Scientist: The target is the bacterial ribonuclease VapC: MIIDTSALIAVLTGEEGSEALVEAIVAERGGIPAPAMVEFVRVASNQRFGLRAEAEDMLAKFERRGCATLAFTHDHARIANEAEPLYGSGNGNGGPLNLLDLMVYAVARERGEPLLCTGKDFAVTDIALHKASRPW

The starting minibinder is: FDFLLDLLEIFVTVNFPPRQRRRLRRLIRRARRRGRDESAKEALEEFLEELEEIYEEVGPEEAAAIRRIERIVRRVIA

Backbone model:
Amino acid sequence: MIIDTSALIAVLTGEEGSEALVEAIVAERGGIPAPAMVEFVRVASNQRFGLRAEAEDMLAKFERRGCATLAFTHDHARIANEAEPLYGSGNGNGGPLNLLDLMVYAVARERGEPLLCTGKDFAVTDIALHKASRPW
Amino acid sequence: FDFLLDLLEIFVTVNFPPRQRRRLRRLIRRARRRGRDESAKEALEEFLEELEEIYEEVGPEEAAAIRRIERIVRRVIA
């Protein structure tokens, strides 16, 4: 199970419907791509949330309890670059995946593991979504 | 068990004012101790009972947050 930033934010804030995400993480642990860790802390630090300390604490707890941190490699960069014209939102391509989404996509694609996420952006891709994901 | 309680600690910090954080953190510490002495299920069932007392004392936003804690715990017990 690969954990996207969107799932981390949903768990951090305790938003409606995060219950299934918590259950999946507690049961399976999963792996967090390194780019998603950076995005998570940055988004959590946003004025809207103001939760940087809590986000950092959450990542430390995940690591302590056995969640993996997954490197972003040269092969992942190649996969992300190939996916950009298909799913990317930049350069007028009109897709749903921003730069960081493409990086998370690449890690999940390379490992062949389902993605735990919220929203519908990844649903258009060829990767599997974890059953606890909320594509709304 | 311990990972669930860790995540509940974060939920409490983010979603409650300081007065209720103190109360809820105390309940989590009790559940963690009980999980060592009893079963995880028994500890969580007692935690749910204690939560209901707080639910009855708080306003609508905190009550909704407590219901979310209850849903999380019930999914894990099941």

Every structure and outcome here reflects a computed view of the interface, not a laboratory measurement.

Is T13I+R68N bad news for binding?

Colleague: Yes, predicted binding suffers. Binder Ile13 rests against target Glu54 as threonine does, but Asn68 loses arginine's hydrogen bond to the target's Gly14 backbone, perhaps for lack of reach. Binder Asn15 also loses its bond to the target's Thr13 backbone. The starting design remains the baseline.

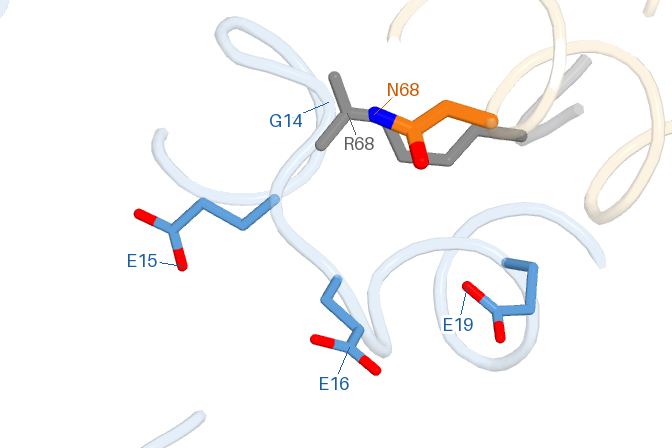
R68N near target Gly14, Glu15, Glu16 and Glu19, with the old side chain gray, the new one orange and target residues blue. Here and below, any dashes link polar atoms that lie close in one sampled model; the description keeps to bonds found in a majority of the models.

Scientist: Suppose someone swaps in L7S+N15S. Is that an upgrade?

Colleague: No, a large predicted downgrade, with no reliable placement on the target. In the baseline, binder Leu7 lies against target Phe62, and binder Asn15 bonds to the target's backbone. Small, polar serine may serve neither role.

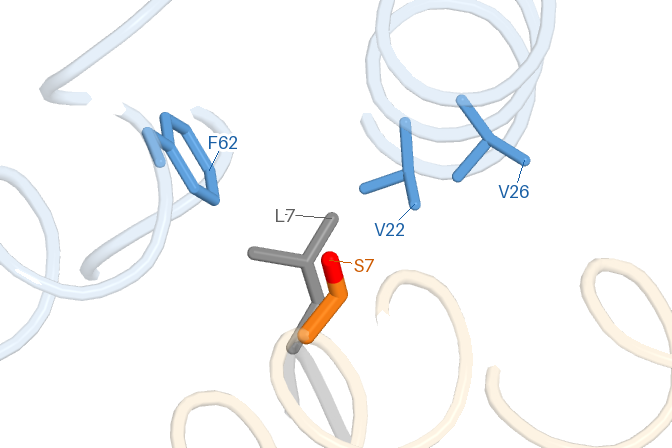
L7S near target Val22, Val26 and Phe62.

Scientist: Is binding gained or reduced with D2E+L4V+I72Y?

Colleague: Reduced, in the prediction. Binder Glu2 gains a salt bridge to target Arg65, Val4 meets target Val26, and Tyr72 keeps isoleucine's contacts with target Glu19 and Val22. However, binder Asn15 loses its hydrogen bond, which may outweigh those additions.

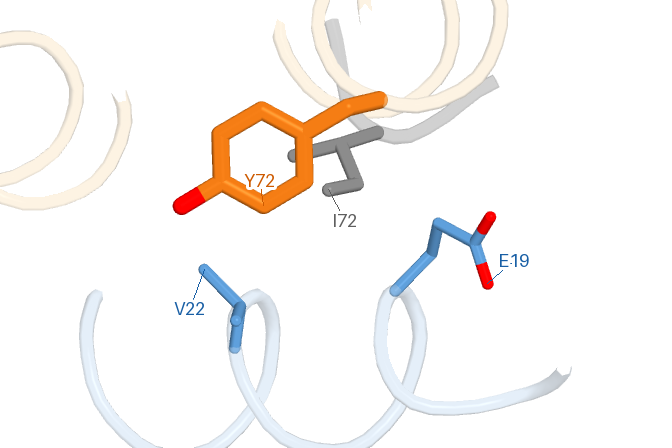
I72Y beside target Glu19 and Val22.

Scientist: With R71Y+R75N, does the binder hold on any differently?

Colleague: Yes, its predicted hold weakens. Binder Arg71's salt bridges to target Glu16 and Glu19 disappear, as does Arg75's to target Glu23. Making both positions neutral probably matches this acidic patch less well.

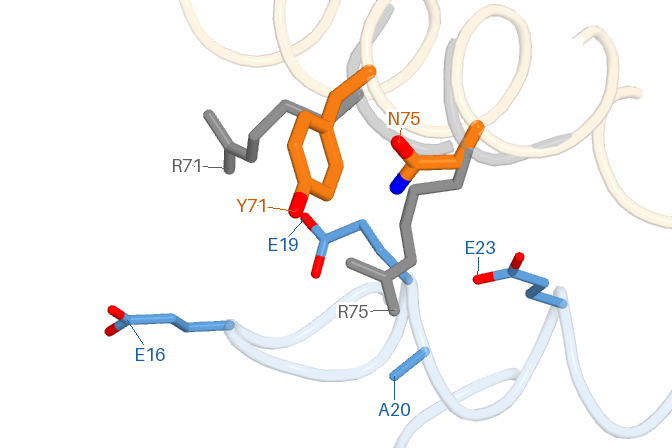
R71Y+R75N near target Glu16, Glu19, Ala20 and Glu23.

Scientist: Would you keep F3R or drop it?

Colleague: Drop it; predicted binding falls sharply, and the binder's position becomes uncertain. Binder Phe3 nestles among target Ile25, Val26, Arg29, Phe62, Arg65 and Cys67. Arginine would put positive charge into a greasy pocket already edged with arginines, a likely mismatch.

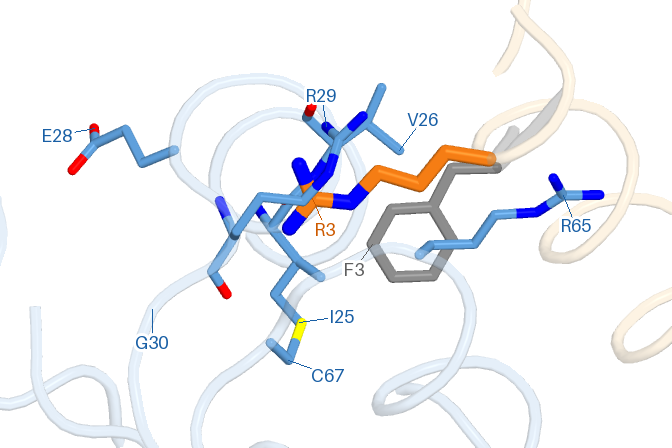
F3R laid onto the baseline's pose, near target Ile25, Val26, Arg29, Arg65 and Cys67.

Scientist: Does I72T spell trouble for binding?

Colleague: No, good news: predicted binding rises, and this becomes the baseline. Thr72, on the binder's fourth helix, still touches target Glu19 and Val22, while binder Arg75 now also leans against target Glu23. A smaller, partly polar side chain may suit this boundary between charged and greasy surface.

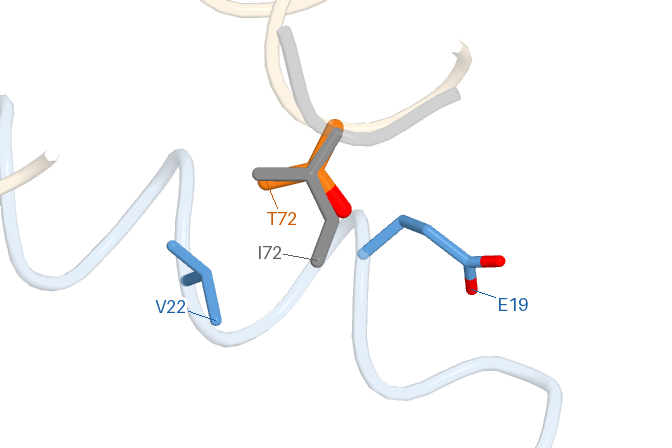
I72T beside target Glu19 and Val22.

Scientist: Would D2W+E61R be an upgrade?

Colleague: Yes, a predicted upgrade, and both mutations carry forward. Binder Trp2 only grazes target Arg65, where aspartate sits against it, and binder position 61 has no lasting target contact either way. The contacts don't explain the gain.

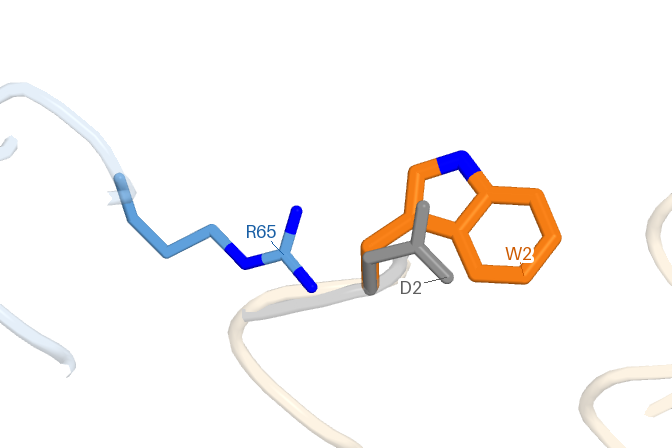
D2W near target Arg65.

Scientist: Does binding rise or fall with W2D+A63G+T72I?

Colleague: It is predicted to fall, so the baseline stays. Binder Asp2 only brushes target Arg65, and Ile72 keeps threonine's partners, but both reverse adopted mutations. Binder Leu7 loses contact with target Val22, and Gly63, off the interface, might loosen the binder's fourth helix.

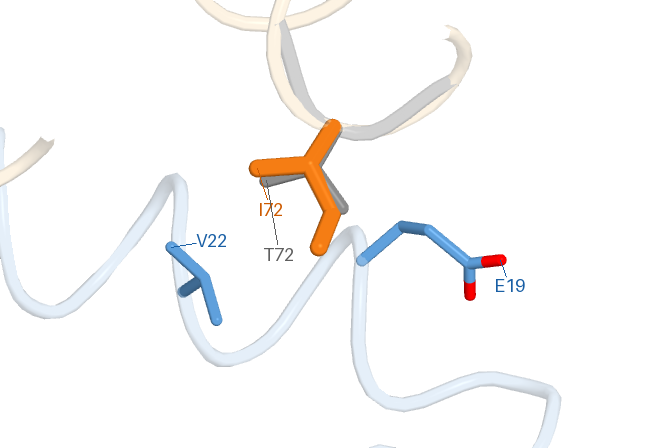
T72I beside target Glu19 and Val22.

Scientist: Does I10V+R68A change the binder's grip?

Colleague: Yes, the modelled grip is far weaker. Binder Val10 still meets target Met58 and Lys61, but Ala68 gives up arginine's light touch on the target's Gly14 to Glu16 loop, and binder Asn15 loses its hydrogen bond. Shortening both side chains may leave the interface less supported.

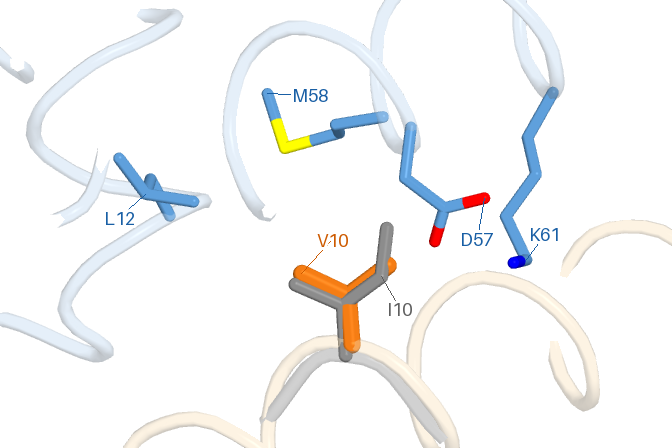
I10V near target Leu12, Asp57, Met58 and Lys61.

Scientist: Is F3I+L7S one to keep or drop?

Colleague: Drop it; computed binding suffers badly. Binder Ile3 misses target Ile25 and Cys67, which phenylalanine reaches, while Ser7 loses leucine's packing against target Val22 and Phe62. Together they probably leave the hydrophobic patch underfilled.

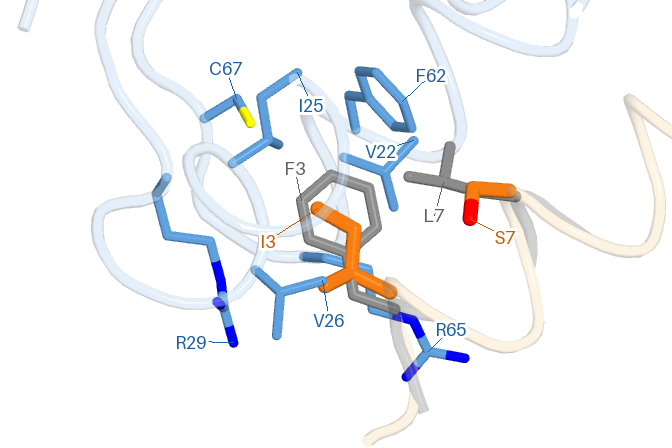
F3I+L7S near target Val22, Ile25, Val26, Phe62 and Cys67.

Scientist: Frankly, is W2E+I10D+T72A bad news?

Colleague: Yes, predicted binding drops steeply, despite new salt bridges from binder Glu2 to target Arg65 and from Asp10 to target Lys61. Asp10 loses isoleucine's contact with target Met58 and sits near target Asp57, where like charges may repel. Binder Ala72 also falls short of target Val22.

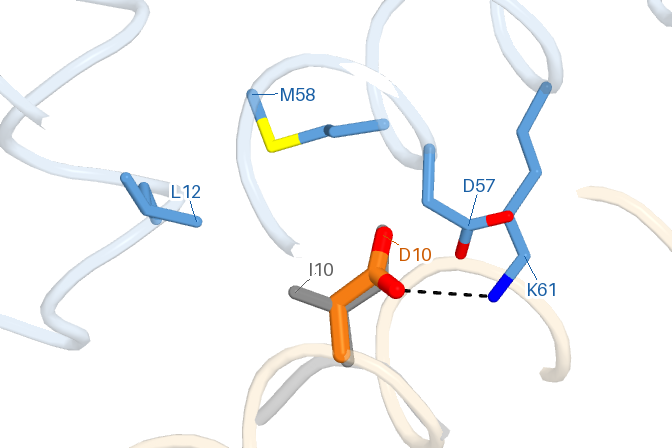
I10D near target Leu12, Asp57, Met58 and Lys61.

Scientist: Suppose the candidate carries F3Y+F11R+R32W. Is that a step up?

Colleague: No, a long step down in predicted binding, with no dependable bound arrangement. In the baseline, binder Phe3 fills the pocket, Phe11 covers target Gly14, and Arg32 lies near target Arg65. Removing that like-charge pairing might help, but a hydroxyl at position 3 or a charge at 11 could cost more.

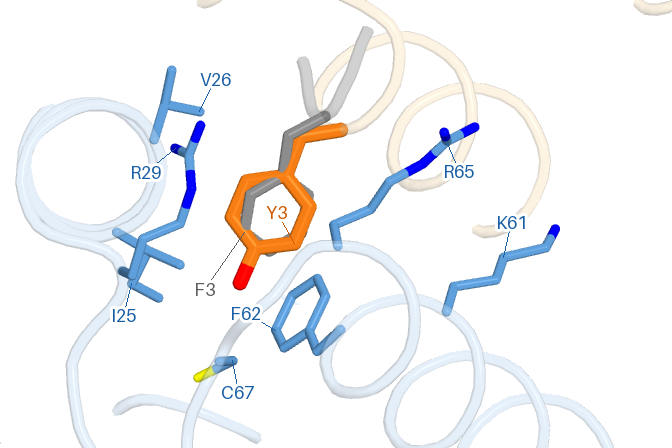
F3Y near target Ile25, Val26, Arg29, Phe62, Arg65 and Cys67.

Scientist: Is binding gained or reduced with F11Q+T13Y?

Colleague: Neither; the prediction is about the same, so the baseline stands. Binder Gln11 keeps the contact with target Gly14 and adds a hydrogen bond to the target's Val11 backbone. Binder Tyr13 adds one to target Glu54, but binder Val14 loses contact with that glutamate, so the effects may cancel.

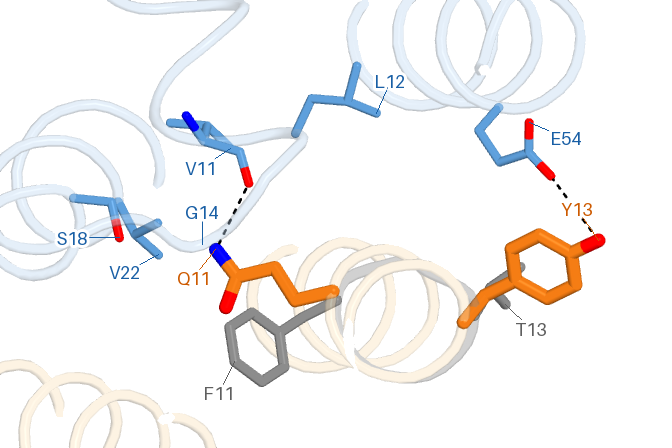
F11Q+T13Y near target Val11, Gly14 and Glu54.

Scientist: If we swap in F11Q+E38M, does the hold change?

Colleague: Yes, it is predicted to hold better, making this the baseline. Binder Gln11 again bonds to the target's Val11 backbone, which phenylalanine's ring cannot do. Binder Leu7 gains target Val11, Arg68 bonds to target Gly14, and Arg71 pairs with target Glu16. Met38, in a binder loop, has no stable target contact, though its contribution can't be separated.

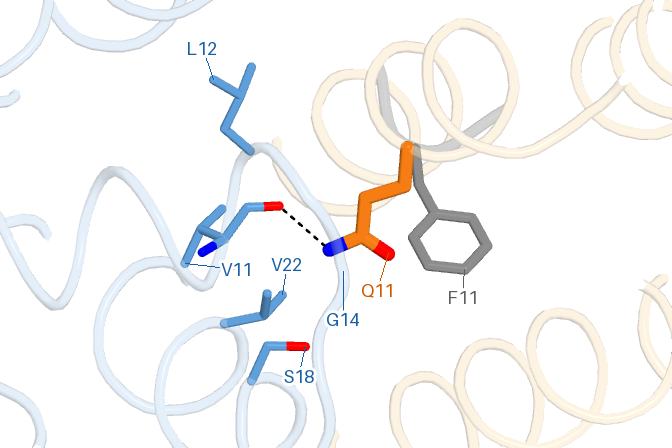
F11Q near target Val11, Leu12, Gly14, Ser18 and Val22.

Scientist: Would you keep or discard F3Y+R75H?

Colleague: Discard it; expected binding is much poorer. Binder Tyr3 stays in the pocket but loses target Cys67, His75 loses the salt bridge to target Glu23, and binder Leu7 slips off target Val11. The pocket may tolerate a hydroxyl poorly, but either mutation could contribute.

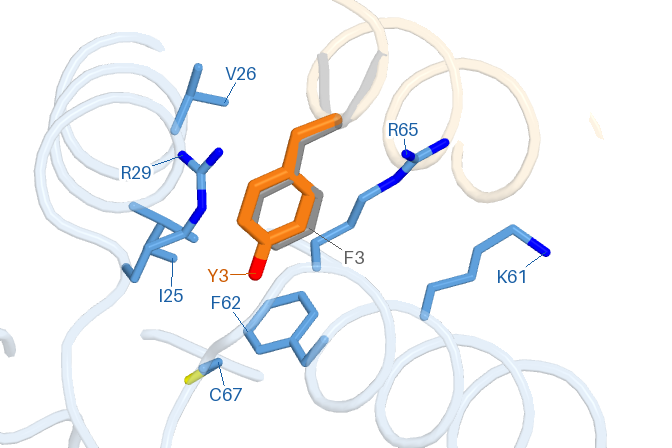
F3Y among target Ile25, Val26, Arg29, Phe62, Arg65 and Cys67.

Scientist: Is R75L+I77M bad news for binding?

Colleague: No, the predicted news is neutral, and the baseline is unchanged. Binder Leu75 lies against target Glu19 and Glu23 without arginine's salt bridge, and binder Arg71 loses its bridge to target Glu16. Binder position 77 stays off the interface. Packing may therefore matter as much as charge at 75.

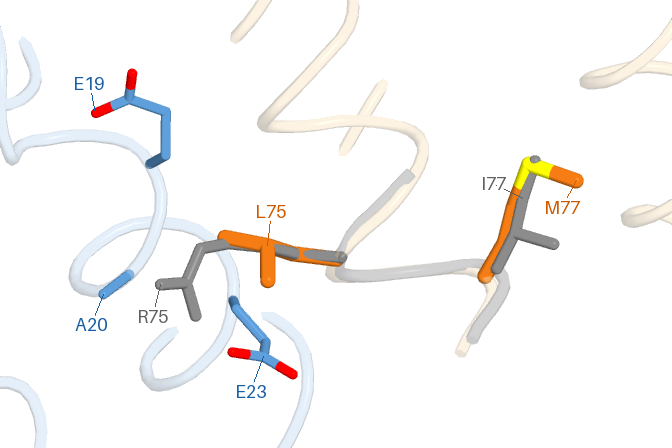
R75L+I77M with target Glu19, Ala20 and Glu23.

Scientist: Would swapping in F1M+Q20E+E56R be an upgrade?

Colleague: Yes, a computed upgrade, and it becomes the baseline. These positions lie at the binder's N-terminus and in its second and third helices. None consistently touches the target before or after, so the contacts offer no explanation.

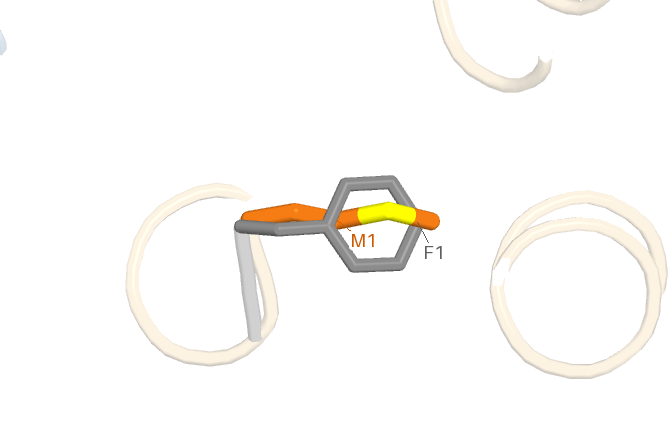
F1M, with no target residue close enough to draw.

Scientist: Does E9L raise or lower binding?

Colleague: It lowers predicted binding and is left out. Binder Glu9 only skims target Lys61, and leucine finds no lasting partner. Meanwhile, binder Phe3 loses target Arg29 and Cys67, and binder Asp6 loses its salt bridge to target Arg65, suggesting that the first helix shifts.

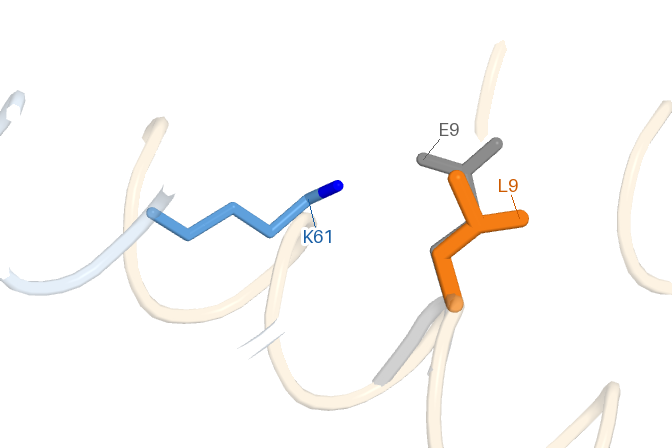
E9L near target Lys61.

Scientist: Does the binder hold on differently with E9P+Q11R?

Colleague: Yes, its predicted hold is far worse, and no trustworthy pose emerges. Proline may disrupt the binder's first helix, while bulky, charged arginine may fit poorly where glutamine bonds to the target's Val11 backbone. Neither is kept.

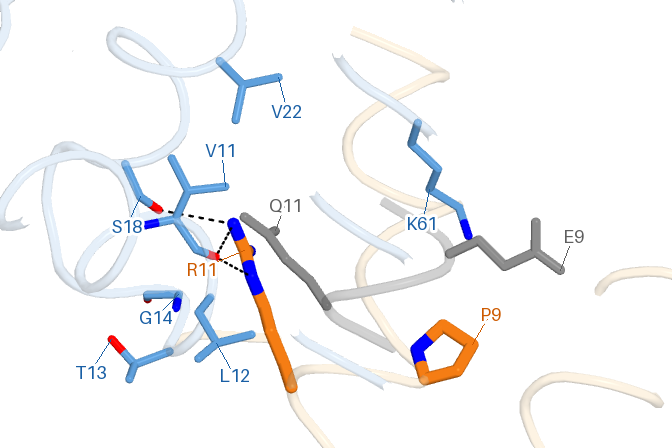
E9P+Q11R near target Val11, Gly14 and Lys61.

Scientist: Which candidate is best overall?

Colleague: The one carrying F1M+D2W+F11Q+Q20E+E38M+E56R+E61R+I72T, with a confidently modelled interface and far better predicted binding than the start. Its sequence is: MWFLLDLLEIQVTVNFPPRERRRLRRLIRRARRRGRDMSAKEALEEFLEELEEIYREVGPREAAAIRRIERTVRRVIA

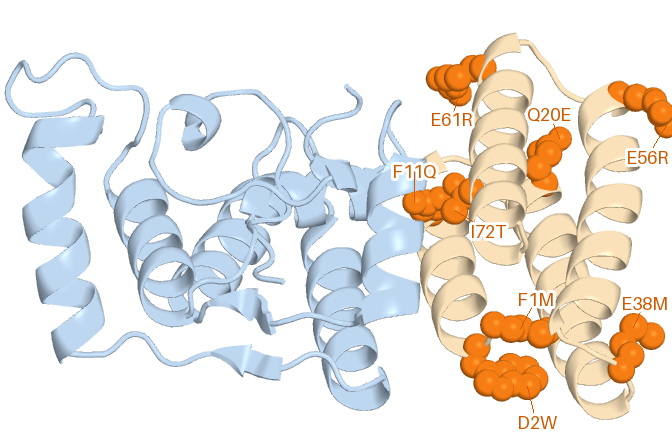
The final complex, with the target pale blue, the binder pale orange and side chains that differ from the start as orange spheres.

Scientist: What does this target want from a binder?

Colleague: The predictions favor a hydrophobic face on the binder's first helix: Phe3 in the pocket around target Ile25 and Phe62, Leu7 against target Val22 and Phe62, and Ile10 against target Met58. Polar contacts flank that face, with binder Asp6 pairing with target Arg65, and binder Gln11, Asn15 and Arg68 bonding to the target's backbone from Val11 to Gly14.

Along the binder's fourth helix, they favor small, partly polar Thr72, with long side chains at 71 and 75 facing the target's glutamates. Arginine suits both, though leucine appears tolerated at 75.

They disfavor arginine at binder position 3 and leucine at 9. Judging only from combined mutations, they also argue against tyrosine or isoleucine at 3, serine at 7, proline at 9, aspartate at 10, arginine at 11, and shorter side chains at 15 or 68.